# Substitutions in a minibinder against a BTB domain-containing protein

The target is a BTB domain-containing protein from Pancrustacea.

Target sequence: MAAEQQQFFLKWKDFHSNMVSSFRHLRDEKSFTDVTLACEGQTCNAHRMVLSACSPYFKSLLEENPSKHPIIILKDVPFSHLQSILEFMYAGEVNVSQEQLPAFLKTADRLQVKGLAEPSQNILSGKIG

Starting binder sequence: MSEELIEEGKRLAKRLGRPVLLKIVPDKETGEILAAVIILADEHRPDSLRIDPDGNVYEVPAN

Modelled complex:
Amino acid sequence: MAAEQQQFFLKWKDFHSNMVSSFRHLRDEKSFTDVTLACEGQTCNAHRMVLSACSPYFKSLLEENPSKHPIIILKDVPFSHLQSILEFMYAGEVNVSQEQLPAFLKTADRLQVKGLAEPSQNILSGKIG
Amino acid sequence: MSEELIEEGKRLAKRLGRPVLLKIVPDKETGEILAAVIILADEHRPDSLRIDPDGNVYEVPAN
Repeated sequence: MAAEQQQFFLKWKDFHSNMVSSFRHLRDEKSFTDVTLACEGQTCNAHRMVLSACSPYFKSLLEENPSKHPIIILKDVPFSHLQSILEFMYAGEVNVSQEQLPAFLKTADRLQVKGLAEPSQNILSGKIG
Repeated sequence: MSEELIEEGKRLAKRLGRPVLLKIVPDKETGEILAAVIILADEHRPDSLRIDPDGNVYEVPAN
């Protein structure tokens, strides 16, 4: 007969907020970044796992073009939209001006960004600056 | 059609001082070319463009 086992419930209260800041720091430090995104002659680095988890478009593109560090050039994407999309992927929220919002959502839709490309998610509530 | 993406590739090859391979990514539904993937030219990739740091562009044949 196997020995009785005790289990302990251990919980990290601020896990989600800590994970968000941690992954954002890794991106900003370029730690473990393995993909470069480029548009308008400017670049930023990211983690392919985050891009793939948050965008079926990027997931397909990266799976079909394996490389140690691919550079993805996006035509007709303003760099400010790309920066805001990355912030949204990493943090789950972003501020976008009312003037830019329609064009930004069009860009997010082209890139199939989860949470922005789905009409039923109320993505505008409480985060329009 | 792809001229903007090729020009970006030329700028990257010059900045890196190394040849790159560029692969055009057509939209699967419309066929519109809105993206490209660039990698360092240390791997063989069929159906890509090789871009040298001096701006010369070559097609990489299939196989």

The structures and binding effects described here, however plausible, are computed predictions and have not been measured.

## Glu43Trp

Under Glu43Trp, predicted affinity falls below that of the starting design, which remains the reference, the best design so far. The binder's loop residue Glu43 only grazes target Pro66, and tryptophan finds no lasting partner. Binder Val25 gains a contact with target Leu61, so the contacts do not readily explain the decline.

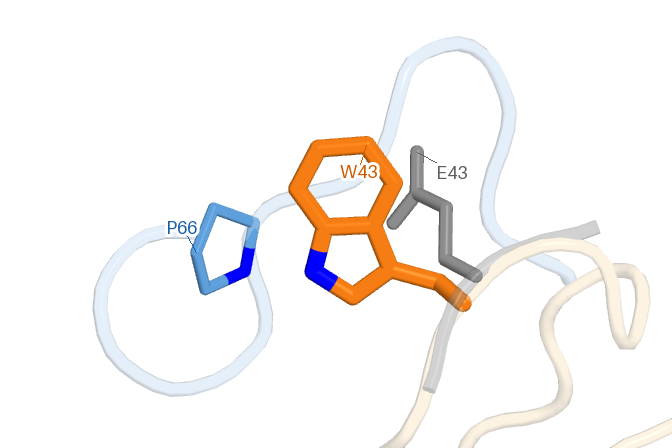
Glu43Trp near target Pro66, with the old side chain in gray, the new one in orange and the target in blue. The close-ups each come from a single predicted structure, whose polar contacts are dashed; a bond that most other predictions lack is treated as absent in the text.

## Leu34Asp

The binder bearing Leu34Asp is predicted to stick less well than the reference. Leu34, in a loop, forms a backbone hydrogen bond with target Lys75 and rests against target Arg110. Aspartate keeps both contacts and adds a salt bridge and a backbone hydrogen bond to Arg110. These additions may not repay the cost of stripping water from a carboxylate.

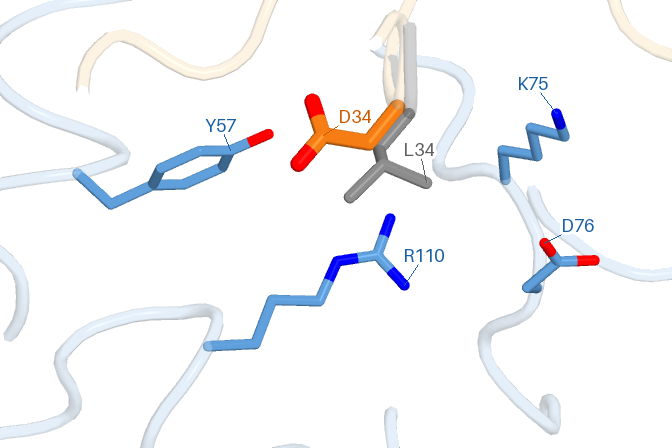
Leu34Asp with target Tyr57, Lys75, Asp76 and Arg110.

## Arg45Phe

Against the reference, Arg45Phe wins on predicted binding by a wide margin. Arginine in this binder loop donates a hydrogen bond to the backbone of target Pro66, whereas phenylalanine lies against target Asn65. Nearby, binder Glu43 now settles against target Ser67, forming hydrogen bonds with it and with the backbone of target Lys68. The ring may therefore help to seat the whole loop. This mutant becomes the reference.

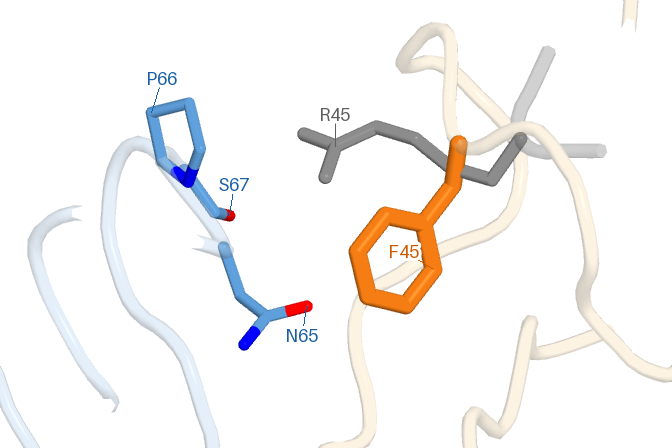
Arg45Phe with target Asn65, Pro66 and Ser67.

## Leu5Val

The computed binding outlook for Leu5Val is strongly negative. Leu5 extends from the binder's first helix to target Ile73, which the shorter valine scarcely reaches. Lost hydrophobic packing is a likely cause.

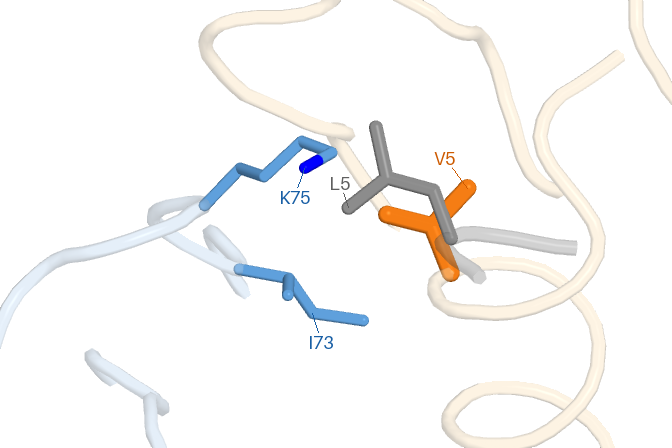
Leu5Val with target Ile73 and Lys75.

## Lys23Ala

Compared with the reference, Lys23Ala is predicted to bind far more weakly. Lys23, on the binder's first strand, forms a hydrogen bond with target Asn65 that an alanine side chain cannot make. The mutant cannot be placed reliably on the target, however, so the structural cause is uncertain.

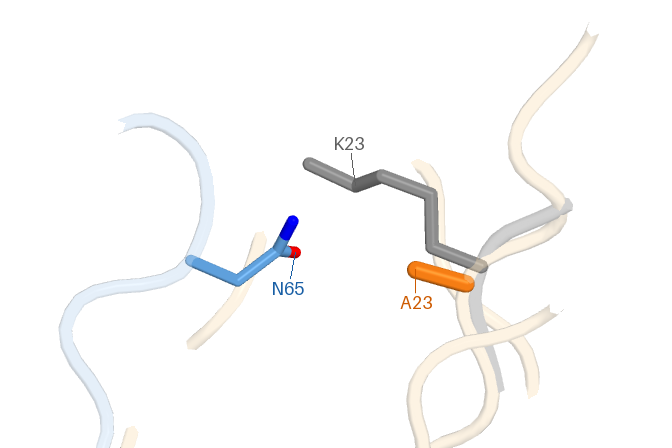
Lys23Ala with target Asn65.

## Leu5Ala

For Leu5Ala, the prediction is worse binding. Like valine, alanine gives up most of the contact between this helix position and target Ile73, suggesting that leucine's reach matters. Size alone cannot explain why alanine suffers less; its greater tendency to form helices may soften the loss.

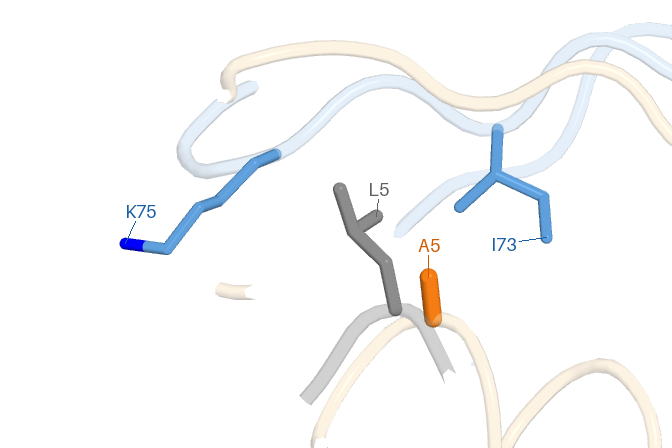
Leu5Ala with target Ile73 and Lys75.

## Ile38Lys

Under Ile38Lys, modelled affinity drops sharply. Ile38, on the binder's second strand, pairs its backbone with target Ile71 and leans on target Ile73. Lysine retains the pairing but shifts its side chain to Ile71, which loses contact with binder Leu12.

Elsewhere, binder Leu5, Glu8 and Val25 gain contacts with target Lys75, Gly41 and Leu61, respectively. The penalty for placing a charge beside two isoleucines probably outweighs these gains.

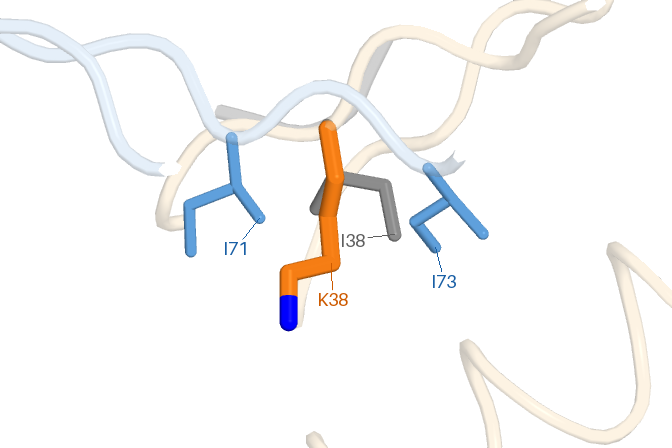
Ile38Lys with target Ile71 and Ile73.

## Phe45Gly

The binder bearing Phe45Gly is expected to hold the target much less tightly than the reference. Removing the ring leaves this loop position without its contact with target Asn65, although binder Ile38 gains packing against target Ile71. Glycine may also loosen the loop. The result suggests that phenylalanine contributes something of its own, beyond displacing arginine.

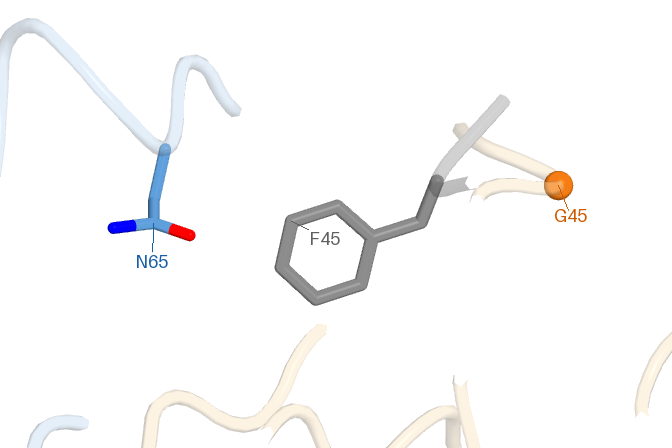
Phe45Gly with target Asn65.

## Glu43Tyr

Against the reference, Glu43Tyr loses heavily on predicted binding. Tyrosine keeps none of glutamate's hydrogen bonds or packing with target Ser67 and Lys68, and binder Phe45 also parts from target Asn65. Together with the tryptophan mutant, this suggests that a bulky aromatic group fits poorly at this point in the loop.

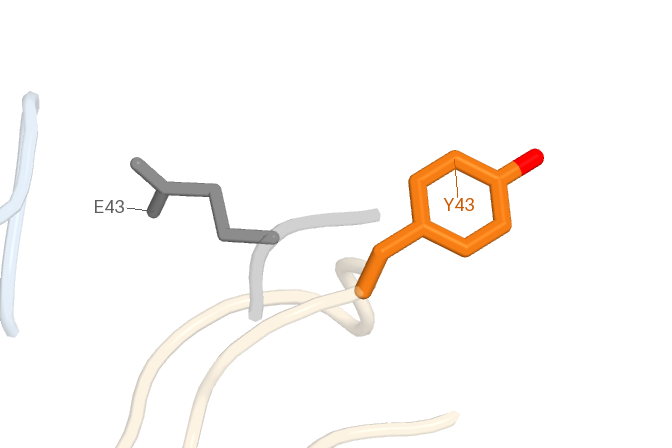
Glu43Tyr, with the old binder superimposed on the new pose and no target residue near enough to draw.

## Ile38Leu

The computed binding outlook for Ile38Leu is positive. Leucine preserves the strand's backbone hydrogen bond with target Ile71 and packs against both Ile71 and Ile73, where isoleucine engaged only Ile73. Binder Leu12 switches from Ile71 to Ile73, and binder Glu4 meets target Lys75.

Moving the side-chain branch one carbon outward seems to improve the fit while keeping the patch hydrophobic. This mutant, which also carries Arg45Phe, becomes the reference.

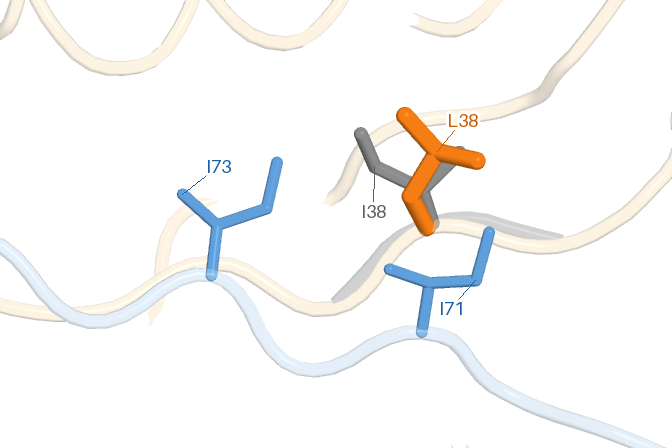
Ile38Leu with target Ile71 and Ile73.

## Ser2Asp, Lys23Gly, Glu43Asn and Phe45His

Relative to the reference, the combination of Ser2Asp, Lys23Gly, Glu43Asn and Phe45His is predicted to bind far more weakly. In the binder's first helix, Asp2 gains a salt bridge with target Lys75, where serine had no stable contact. However, binder position 23 loses a marginal contact with target Asn65, position 43 releases target Ser67 and Lys68, and position 45 leaves Asn65. Disengagement of the loop plausibly dominates, but no single substitution can be blamed.

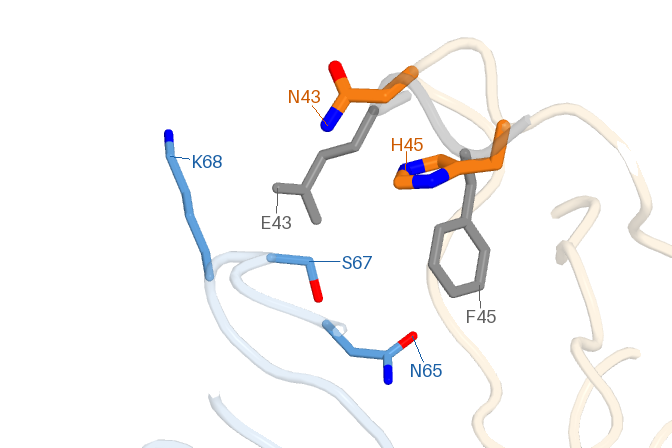
Glu43Asn and Phe45His with target Asn65, Ser67 and Lys68.

## Ile33Glu, Glu43Asp, His44Asp and Phe45Asp

For Ile33Glu, Glu43Asp, His44Asp and Phe45Asp together, the prediction is much worse binding. All four lie in binder loops. Position 33 only brushes target Lys75 in either form, and position 44 has no stable partner before or after. Asp43 and Asp45 lose the contacts with target Ser67, Lys68 and Asn65. Three consecutive aspartates may repel one another and distort the loop, though the individual effects cannot be separated.

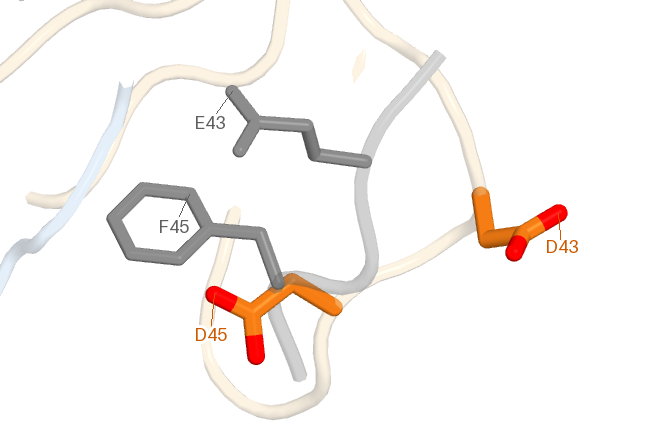
Glu43Asp and Phe45Asp, with the old binder superimposed on the new pose and no target residue near enough to draw.

## Lys23His

Under Lys23His, predicted affinity goes down. In the current reference, this strand lysine makes only light contact with target Asn65, whereas histidine forms a hydrogen bond with it. The contacts do not explain the loss, and an added hydrogen bond is evidently no guarantee of improvement.

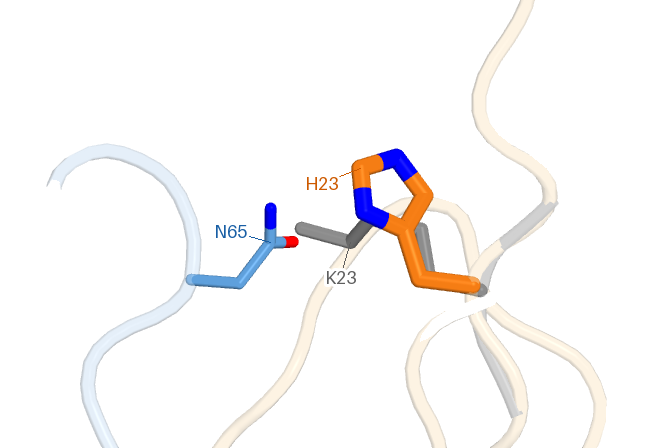
Lys23His with target Asn65.

## Ile39Val

The binder bearing Ile39Val is expected to stick about as well as the reference. Both side chains reach from the second strand to target Ser67 and Pro70, so isoleucine's extra carbon appears dispensable. The reference is unchanged.

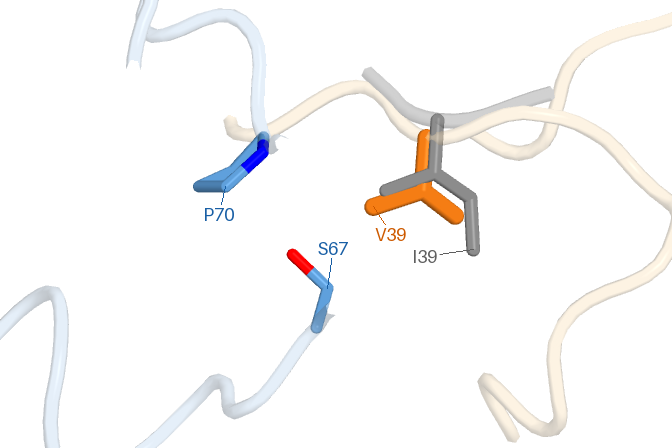
Ile39Val with target Ser67 and Pro70.

## Ser48Asp

Against the reference, Ser48Asp loses by a large margin on modelled binding. Neither residue at this position on the third strand touches the target consistently, yet binder Glu43 loses its hold on target Ser67 and Lys68. The effect is probably indirect, with the new charge perhaps disturbing the preceding loop.

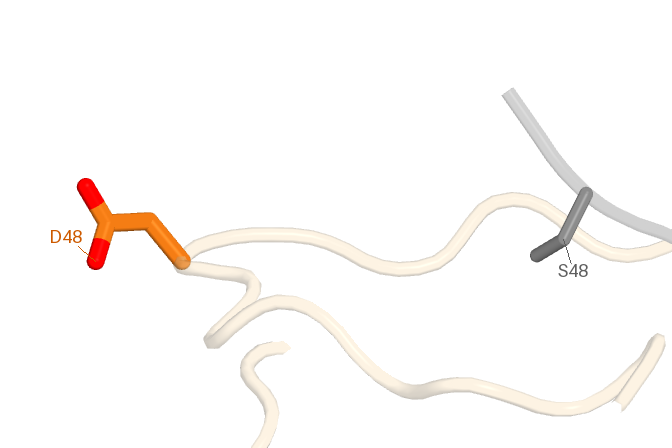
Ser48Asp, with the old binder superimposed on the new pose and no target residue near enough to draw.

## Met1Ser, Glu4Arg, Ile39Val and Asp47Ala

The computed binding outlook for Met1Ser, Glu4Arg, Ile39Val and Asp47Ala together is positive. In the binder's first helix, Glu4 touches target Lys75 but lies near the like charge of target Asp76; arginine instead forms a salt bridge with Asp76. Binder Ser1 adds a backbone hydrogen bond to Lys75 that methionine lacked, and binder Arg15 gains a hydrogen bond to the backbone of target Gly41.

Binder Val39 keeps target Pro70 but loses Ser67, while loop position 47 has no lasting contact in either form. The charge reversal is an attractive explanation, especially as Ile39Val alone is neutral, but no mutant isolates it. All four substitutions pass into the new reference.

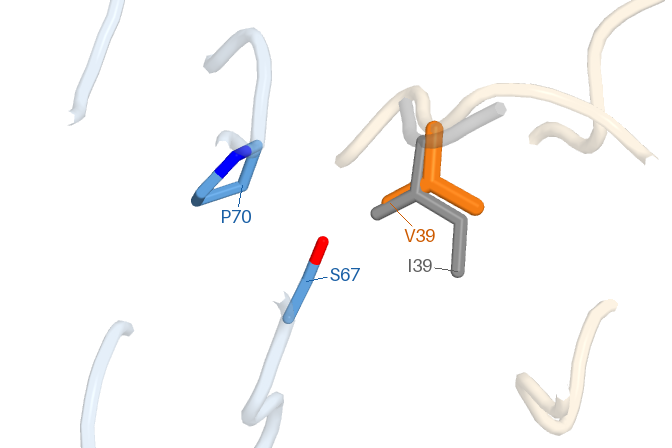
Ile39Val with target Ser67 and Pro70.

## Glu43Gln

Glu43Gln and the reference are roughly equivalent in predicted binding. Glutamine keeps the loop's hydrogen bond to the backbone of target Lys68 but gives up the contacts with target Ser67. Length and hydrogen-bonding ability thus seem to matter more than charge. The reference retains glutamate.

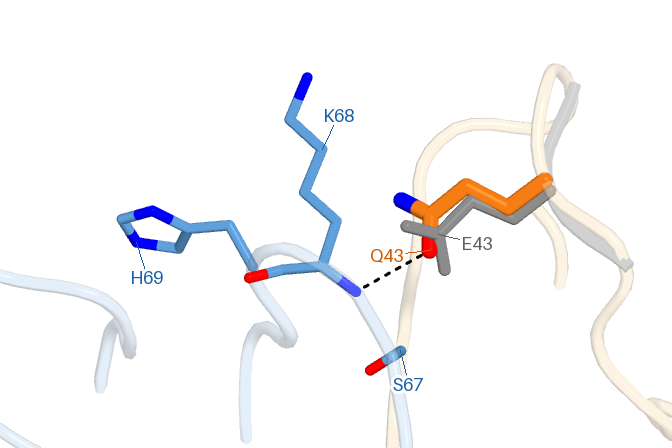
Glu43Gln with target Ser67, Lys68 and His69.

## Met1Ser, Glu4Arg, Ile38Leu, Ile39Val, Arg45Phe and Asp47Ala combined

The best design overall carries these six substitutions. Its interface is modelled with confidence, and it is predicted to bind far better than the starting design.

Final binder sequence: SSERLIEEGKRLAKRLGRPVLLKIVPDKETGEILAAVLVLADEHFPASLRIDPDGNVYEVPAN

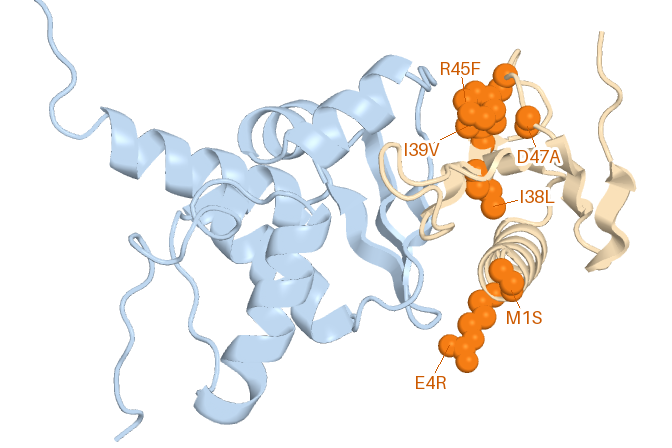
The whole final complex, with the target in pale blue, the binder in pale orange and the side chains that differ from the start as orange spheres.

The predictions favor a binder whose backbone at positions 34, 36 and 38 pairs with target Lys75, Ile73 and Ile71. The two target isoleucines are best covered by hydrophobic side chains of sufficient reach, with leucine preferred among the residues tried at binder positions 5 and 38. Leucine also outperforms aspartate at position 34, while position 39 accepts isoleucine or valine against target Pro70.

Along the target loop from Asn65 to Lys68, the favored binder residues are Phe45, Lys23, and glutamate or glutamine at position 43. A positive residue at binder position 4, facing target Asp76, may help, although it is tested only in combination.

The predictions argue against shortening binder Leu5, placing lysine at position 38, putting an aromatic ring at 43 or removing the one at 45. They also disfavor aspartate at position 48, even though that residue has no stable contact with the target.